The starting design is an antibody Fv that sits against a largely helical face of the ribonuclease P protein component from a Bacteroidales bacterium.

Target sequence: MDFGFPKHEKVCFKKDIDALLESGDVVFRYPLRVLYRNNTGSECHRALFTVPKKSFKRAVVRNLLKRRMREAYRHLKHLLGGEPFCDLMFIYVAKEIKDYGSIFSKMGEILVKIAGSGTKGNDLPAADAAEVL

Starting Fv: VH: EVQLQESGPSLVKPSQTLSLTCSVTGDSVASDDWSWIRKFPGNKLEYMGYILSSGSTNYHPSLKSRISITRDTSKNQYYLQLNSVTTEDTATYYCARNSGDYWGQGTSVTVSS VL: DIVLTQSPATLSVTPGDSVSLSCRASQSVRKALHWYQQKSHESPRLLIKYANVRSSGIPSRFSGSGSGTDFTLSINSVETEDFGMYFCQQSLQSTRTFGGGTKLEIK

Structure prediction before any mutation:
Amino acid sequence: MDFGFPKHEKVCFKKDIDALLESGDVVFRYPLRVLYRNNTGSECHRALFTVPKKSFKRAVVRNLLKRRMREAYRHLKHLLGGEPFCDLMFIYVAKEIKDYGSIFSKMGEILVKIAGSGTKGNDLPAADAAEVL
Amino acid sequence: EVQLQESGPSLVKPSQTLSLTCSVTGDSVASDDWSWIRKFPGNKLEYMGYILSSGSTNYHPSLKSRISITRDTSKNQYYLQLNSVTTEDTATYYCARNSGDYWGQGTSVTVSS
Amino acid sequence: DIVLTQSPATLSVTPGDSVSLSCRASQSVRKALHWYQQKSHESPRLLIKYANVRSSGIPSRFSGSGSGTDFTLSINSVETEDFGMYFCQQSLQSTRTFGGGTKLEIK
């Protein structure tokens, strides 16, 4: 099982981030909100991880939470399976620092939901673009 | 530390409604996902359903017509209601955090006339 | 519904033996398969999540493996505290299901 998270599996272009914010489907399992959409021209799932500055002023805390989300994703991304490949934006929405075990469990639930169903993820509004950027 | 405790009647008559409460400490009912599971005589487990932090629910299809899972976030409690019970609903009922890492002690419920 | 079939139903062993418990799914659950232990008069205890990840505080003698439809829980050198029921549970579908259980008992 490949647990790596190489650069080509990262969402890094503004146009792709804007597409997620504008038209992405939503899955929510507190403390994580995830925007996702089918990607075009890619042969793998791609992810990015965000922690809003308004929730955590100190960069060391934001980097800790991003690292926890990335580590959980690395170990659980196989739950997404193959096609259709998606771009995913993970947004940390809690105001408290959740431990790795909690983040891991919610990441698993989210990825199973995305992989098993393309339907009920549209009930929540897309995240505010300013909070992502 | 997260702790869960079930409360409710130990004896319910057939055709009545079983109502159970789960009281949660150490975590917020509003900010997590919560489950009801039961164990029948003979050591068989059934995942009855769960309520998400969003308020959305999912129920086992065999129970869908008679089960309700609700919560009161101001009391930090969530609830099971099972309508029209029969003797086949006799079981130990557990509340649990949906991730499976914390469980209540279980409450034994007998359905009998 | 995804049916999980556990075998054997009962496994009698002497402390120190190494054992494997089987869980088979009626259709692929990928790695969304979890293992619980339940001792007499206790609540279930999460041992393994997502096929092979030990839950916090679980001794290293417990390990899980498998993907798709075939899964194994292994216990290296069974201790007296390990006797009890073992259940697998899938979370691939919104409707979650348990296996029928394996009783691990002293020979």

Binder residues are marked HC (heavy chain) or LC (light chain) and numbered sequentially along each chain; unmarked residues belong to the target. Every structure and every effect on binding here is computed, not measured.

LC Tyr50 lies against Leu76, Leu79, Phe104 and Gly108 and hydrogen-bonds to the Glu109 backbone, while LC Lys49 and LC Val53 also meet Phe104. HC Asp32 and HC Asp33 form salt bridges with Lys106, LC Arg96 pairs with Glu109, and HC Ser31 rests on Tyr30.

Trial 1 is LC Y50K, and predicted affinity falls sharply. The variant cannot be placed reliably on the target, so its contacts are unknown. A flexible, charged lysine is probably a poor substitute for a ring covering the nonpolar patch around Leu76, Leu79 and Phe104.

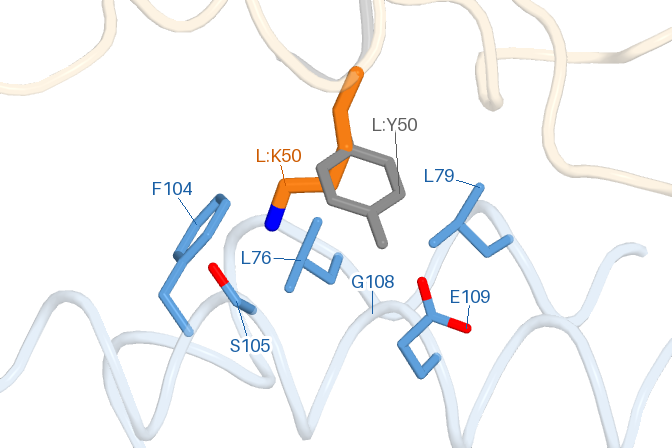
LC Y50K laid onto the earlier pose, with the old side chain gray, the new one orange and target residues, including Leu76, Leu79 and Phe104, blue. Dashes in these pictures mark polar contacts in a single prediction; only those that persist from model to model count as bonds in the text.

Trial 2, LC Y50I/L92F, gives a far poorer predicted binder, again without a dependable pose. Isoleucine is hydrophobic but lacks the broad face and hydroxyl of tyrosine, which suggests that greasiness alone is not enough. LC Leu92 only grazes Val112, though its bulkier replacement may share the blame.

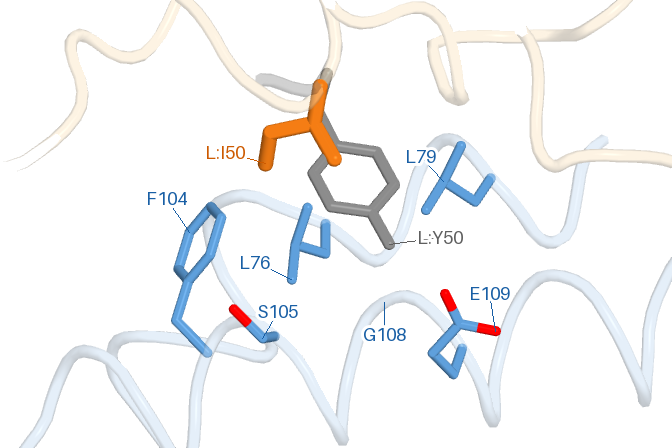
LC Y50I laid onto the earlier pose, beside Leu76, Leu79, Phe104 and Glu109.

In trial 3, LC S55D, the modelled interaction gets stronger. Neither serine nor aspartate holds a steady target contact at this CDR-L2 position, so direct contacts do not explain the gain. The mutation is carried forward into the running best.

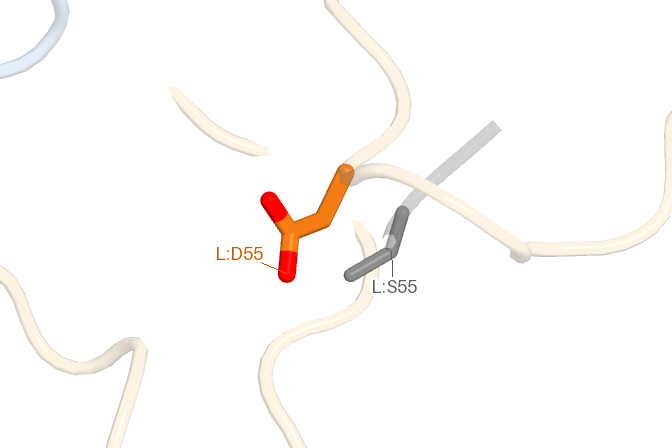
LC S55D, with no target residue near enough to draw.

Trial 4 combines HC D101T with LC S94P and is expected to hurt. HC Asp101, in CDR-H3, lies near the like-charged Asp99, whereas threonine makes no lasting contact. Removing that apparent repulsion does not pay off in this pair. LC position 94 is out of steady contact before and after, so an altered loop shape from either mutation is one possible cause.

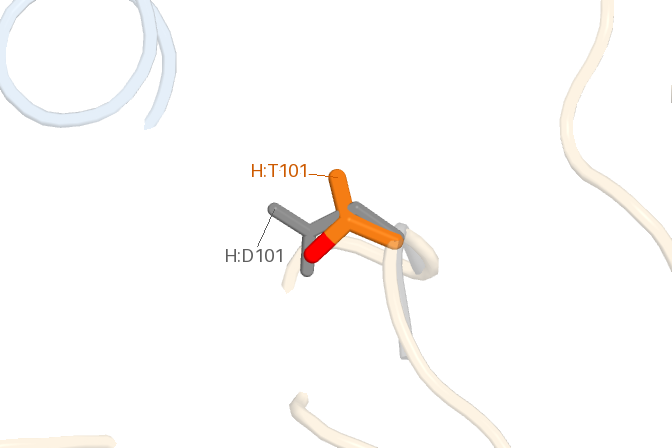
HC D101T, with the old binder laid onto the new pose and no target residue within drawing range.

With HC R97G in trial 5, predicted affinity falls. Glycine gives up the CDR-H3 arginine's salt bridge to Asp99, and the pose shifts. HC Leu52 picks up Arg29, but HC Ser31 and HC Asp32 lose bonds to Lys98, and HC Asp32 also lets go of Ser102. The arginine seems to help hold the neighbouring polar network in register.

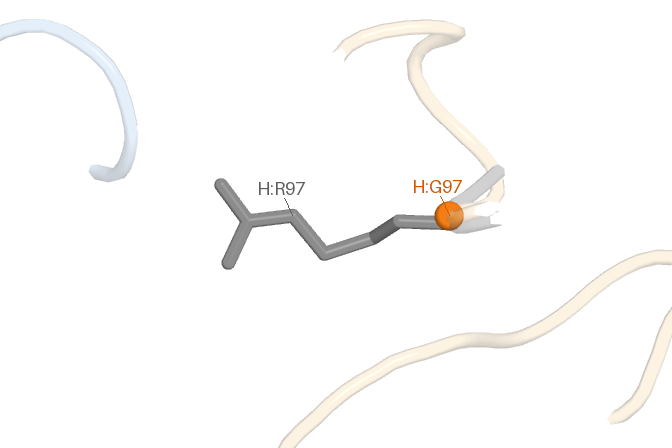
HC R97G, with the old binder laid onto the new pose and no target residue close enough to show.

Trial 6 pairs HC S53Y with LC K31G and yields a better predicted binder. In CDR-H2, serine only brushes Tyr30, while tyrosine packs against both Phe28 and Tyr30. In CDR-L1, lysine's faint contact with His78 and Leu79 shrinks to glycine's faint contact with Leu79. The new aromatic packing is a plausible source of the gain, but neither mutation is tested alone. Both join the running best.

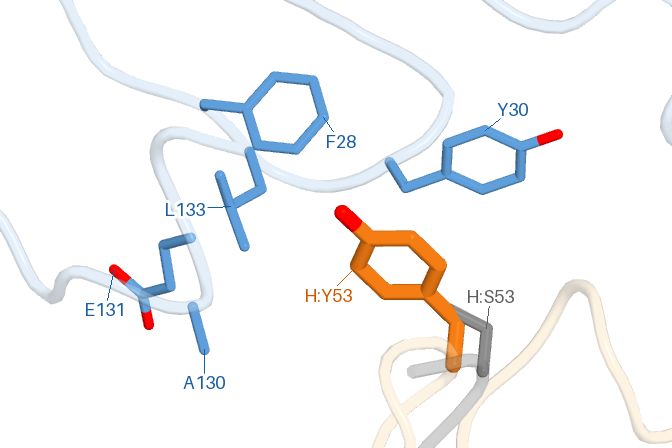
HC S53Y with Phe28, Tyr30, Ala130, Glu131 and Leu133.

Trial 7, HC A30S/N98Q, leaves predicted affinity about level. HC position 30 has no steady contact in either form. HC Asn98 packs against Ser105, whereas the longer glutamine just reaches Lys106 and Glu109. Packing of HC Arg97 on Ser102 and of LC Val53 on His75 also lapses. The pair is not kept.

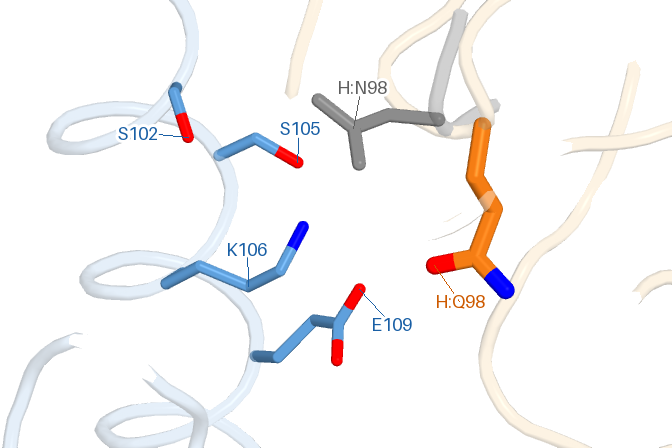
HC N98Q beside Ser102, Ser105, Lys106 and Glu109.

HC S56K, in trial 8, makes little difference to the modelled interaction. The CDR-H2 serine has no regular partner and lysine merely skims Ala130, consistent with a position at the margin of the interface. The running best stands.

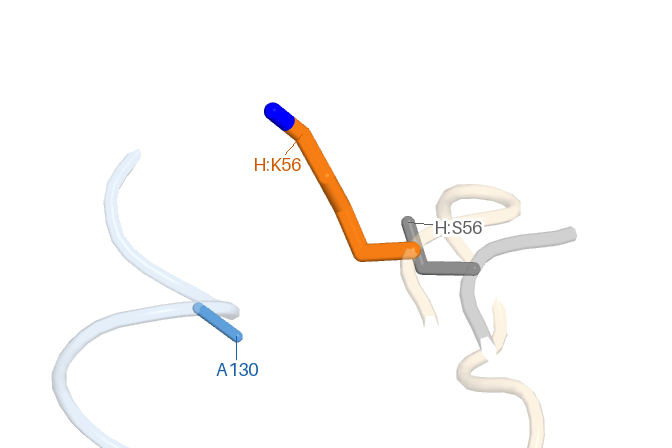
HC S56K near Ala130.

Trial 9 introduces HC D27Q/S31W, and the modelled interaction gets weaker. Glutamine removes a like-charge approach to Asp99, but also the salt bridge from HC Asp27 to Lys98. Tryptophan keeps contact with Tyr30 and adds Phe28, at the cost of serine's hydrogen bonds to Glu96 and Lys98. The pose moves: HC Asp32 loses Lys98 and Ser102, HC Asp33 trades Lys106 for Arg29, and LC Lys49 gains a hydrogen bond to Ser105. Extra packing apparently cannot replace the polar contacts of CDR-H1.

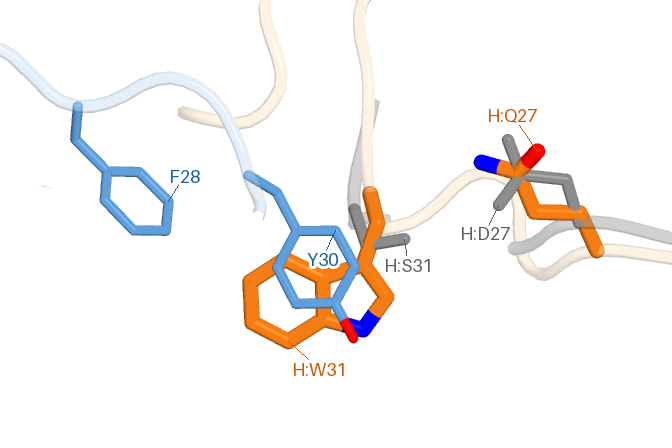
HC D27Q/S31W with Phe28 and Tyr30, the old binder laid onto the new pose.

In trial 10, LC K49R/Y50W, predicted affinity is essentially unchanged. Arginine keeps the framework contact with Phe104 and adds hydrogen bonds to Ser105 and the Gly101 backbone. Tryptophan covers the same patch as tyrosine, Val112 included, but leans on Glu109 without bonding to its backbone. The salt bridge from LC Arg96 to Glu109 disappears, as does packing of HC Asn98 on Ser105 and LC Val53 on His75. Gains and losses may cancel, and although another aromatic ring looks tolerable here, neither mutation is retained.

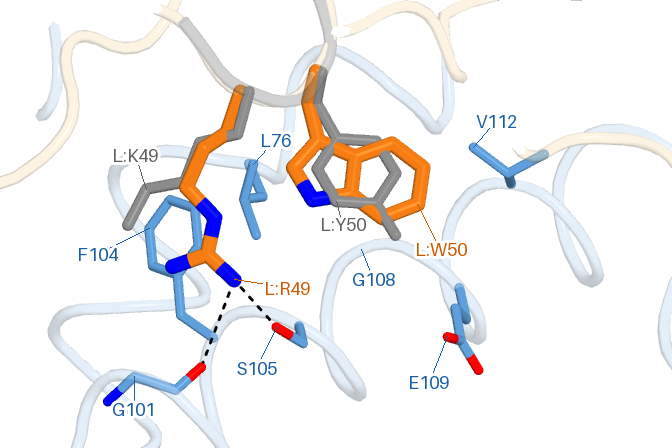
LC K49R/Y50W among Leu76, Gly101, Phe104, Ser105, Glu109 and Val112.

Trial 11, HC Y53F/S54V, is a poorer predicted binder. Phenylalanine holds on to Tyr30 but not Phe28, HC position 54 still has no steady contact, and LC Arg96 loses its bridge to Glu109. The tyrosine hydroxyl may help seat the ring, or the branched valine may distort the loop; the pair cannot separate these readings.

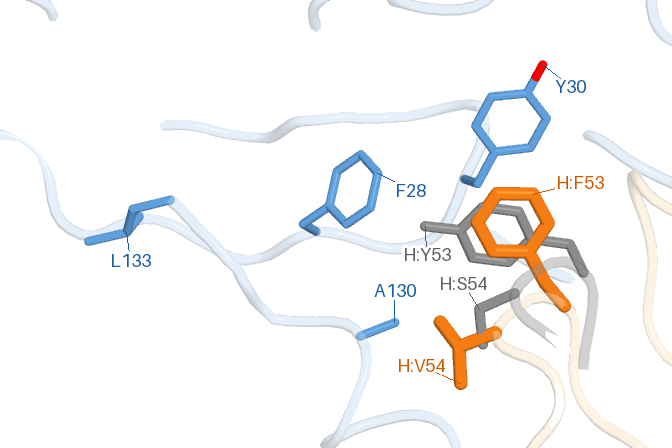
HC Y53F/S54V with Phe28, Tyr30, Ala130 and Leu133.

Trial 12 is LC G31I, and the modelled interaction gets much weaker. Where glycine hardly reaches Leu79, isoleucine presses on Met1, Leu76 and Leu79, and the binder shifts. LC Arg30 gains a hydrogen bond to the Leu79 backbone, but HC Ser31 loses one to Lys98 and HC Arg97 leaves Ser102. The starting design accommodates a flexible lysine here, so the likely problem is rigid bulk close to the backbone, which buys local contact by displacing the heavy chain.

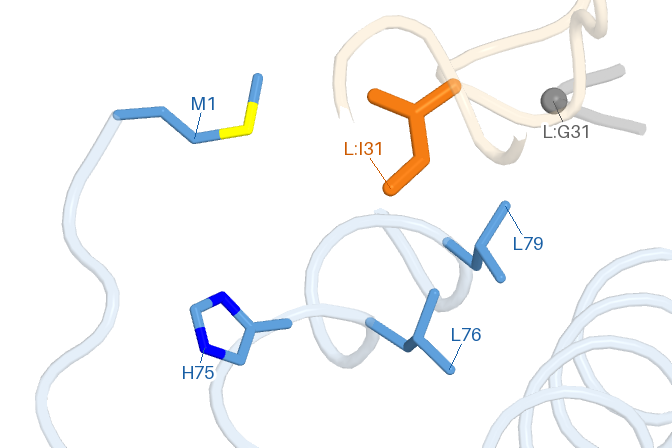
LC G31I beside Met1, His75, Leu76 and Leu79.

HC S31A, in trial 13, is expected to hurt. Alanine keeps the backbone hydrogen bond to Lys98 but loses the side-chain bonds to Glu96 and Lys98, along with the packing on Tyr30. HC Arg97 also comes off Ser102. Since the mutation removes only a hydroxyl, it points fairly directly to the value of that group.

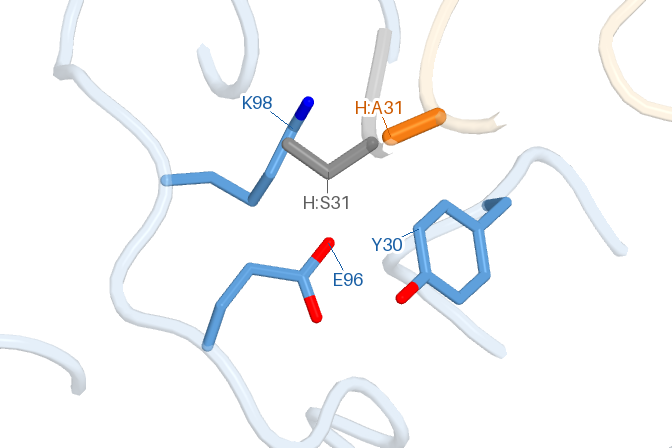
HC S31A with Tyr30, Glu96 and Lys98.

Trial 14 joins HC N98Q to LC L92V, and predicted affinity rises. Glutamine again exchanges packing on Ser105 for light contact with Lys106 and Glu109, while valine in CDR-L3 grazes Val112 much as leucine does. HC Asp33 no longer sits near the like-charged Glu109, but HC Arg97 nears Lys98 and leaves Ser102, and HC Asp101 nears Asp99. These mixed changes offer no clear explanation. Given the level result in trial 7, the gain may depend on the valine or on the combination, and both mutations are kept.

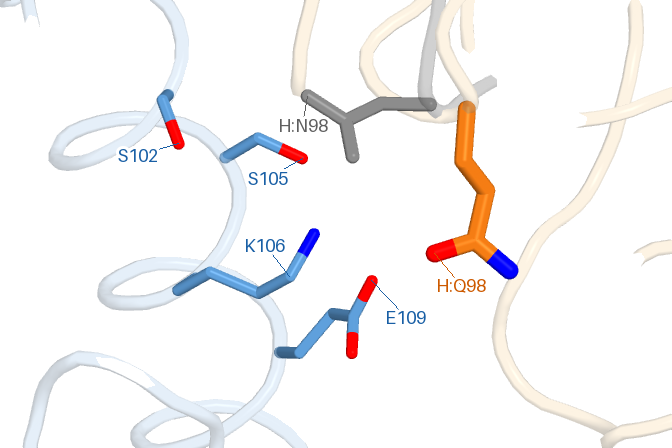
HC N98Q shown with Ser102, Ser105, Lys106 and Glu109.

The best design overall carries HC S53Y/N98Q and LC K31G/S55D/L92V. It is a far better predicted binder than the start, and its interface is modelled with confidence.

Final Fv: VH: EVQLQESGPSLVKPSQTLSLTCSVTGDSVASDDWSWIRKFPGNKLEYMGYILYSGSTNYHPSLKSRISITRDTSKNQYYLQLNSVTTEDTATYYCARQSGDYWGQGTSVTVSS VL: DIVLTQSPATLSVTPGDSVSLSCRASQSVRGALHWYQQKSHESPRLLIKYANVRDSGIPSRFSGSGSGTDFTLSINSVETEDFGMYFCQQSVQSTRTFGGGTKLEIK

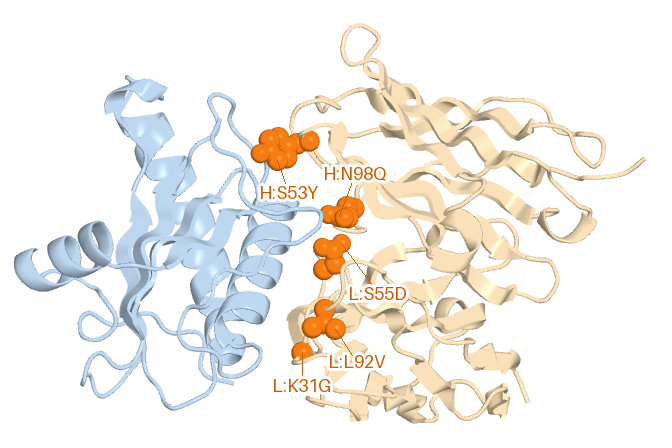
The whole final complex, with the target pale blue, the binder pale orange and side chains that differ from the start as orange spheres.

Against this target, the predictions favor aromatic packing combined with a precisely placed polar network. LC position 50 wants a broad ring over Leu76, Leu79, Phe104, Gly108 and Val112: tyrosine serves, and tryptophan is tolerated alongside LC Arg49. Tyrosine at HC position 53 suits Phe28 and Tyr30. For the polar network, the models favor the hydroxyl of HC Ser31 at Glu96 and Lys98, aspartates at HC positions 27, 32 and 33 facing Lys98 and Lys106, and HC Arg97 and LC Arg96 opposite Asp99 and Glu109, respectively.

They also favor LC Asp55, and HC Gln98 together with LC Val92, for reasons the contacts leave open, and glycine fits at LC position 31. They argue against a nonaromatic residue at LC position 50, branched bulk at LC position 31, and any added packing that costs the heavy chain its bonds around Lys98.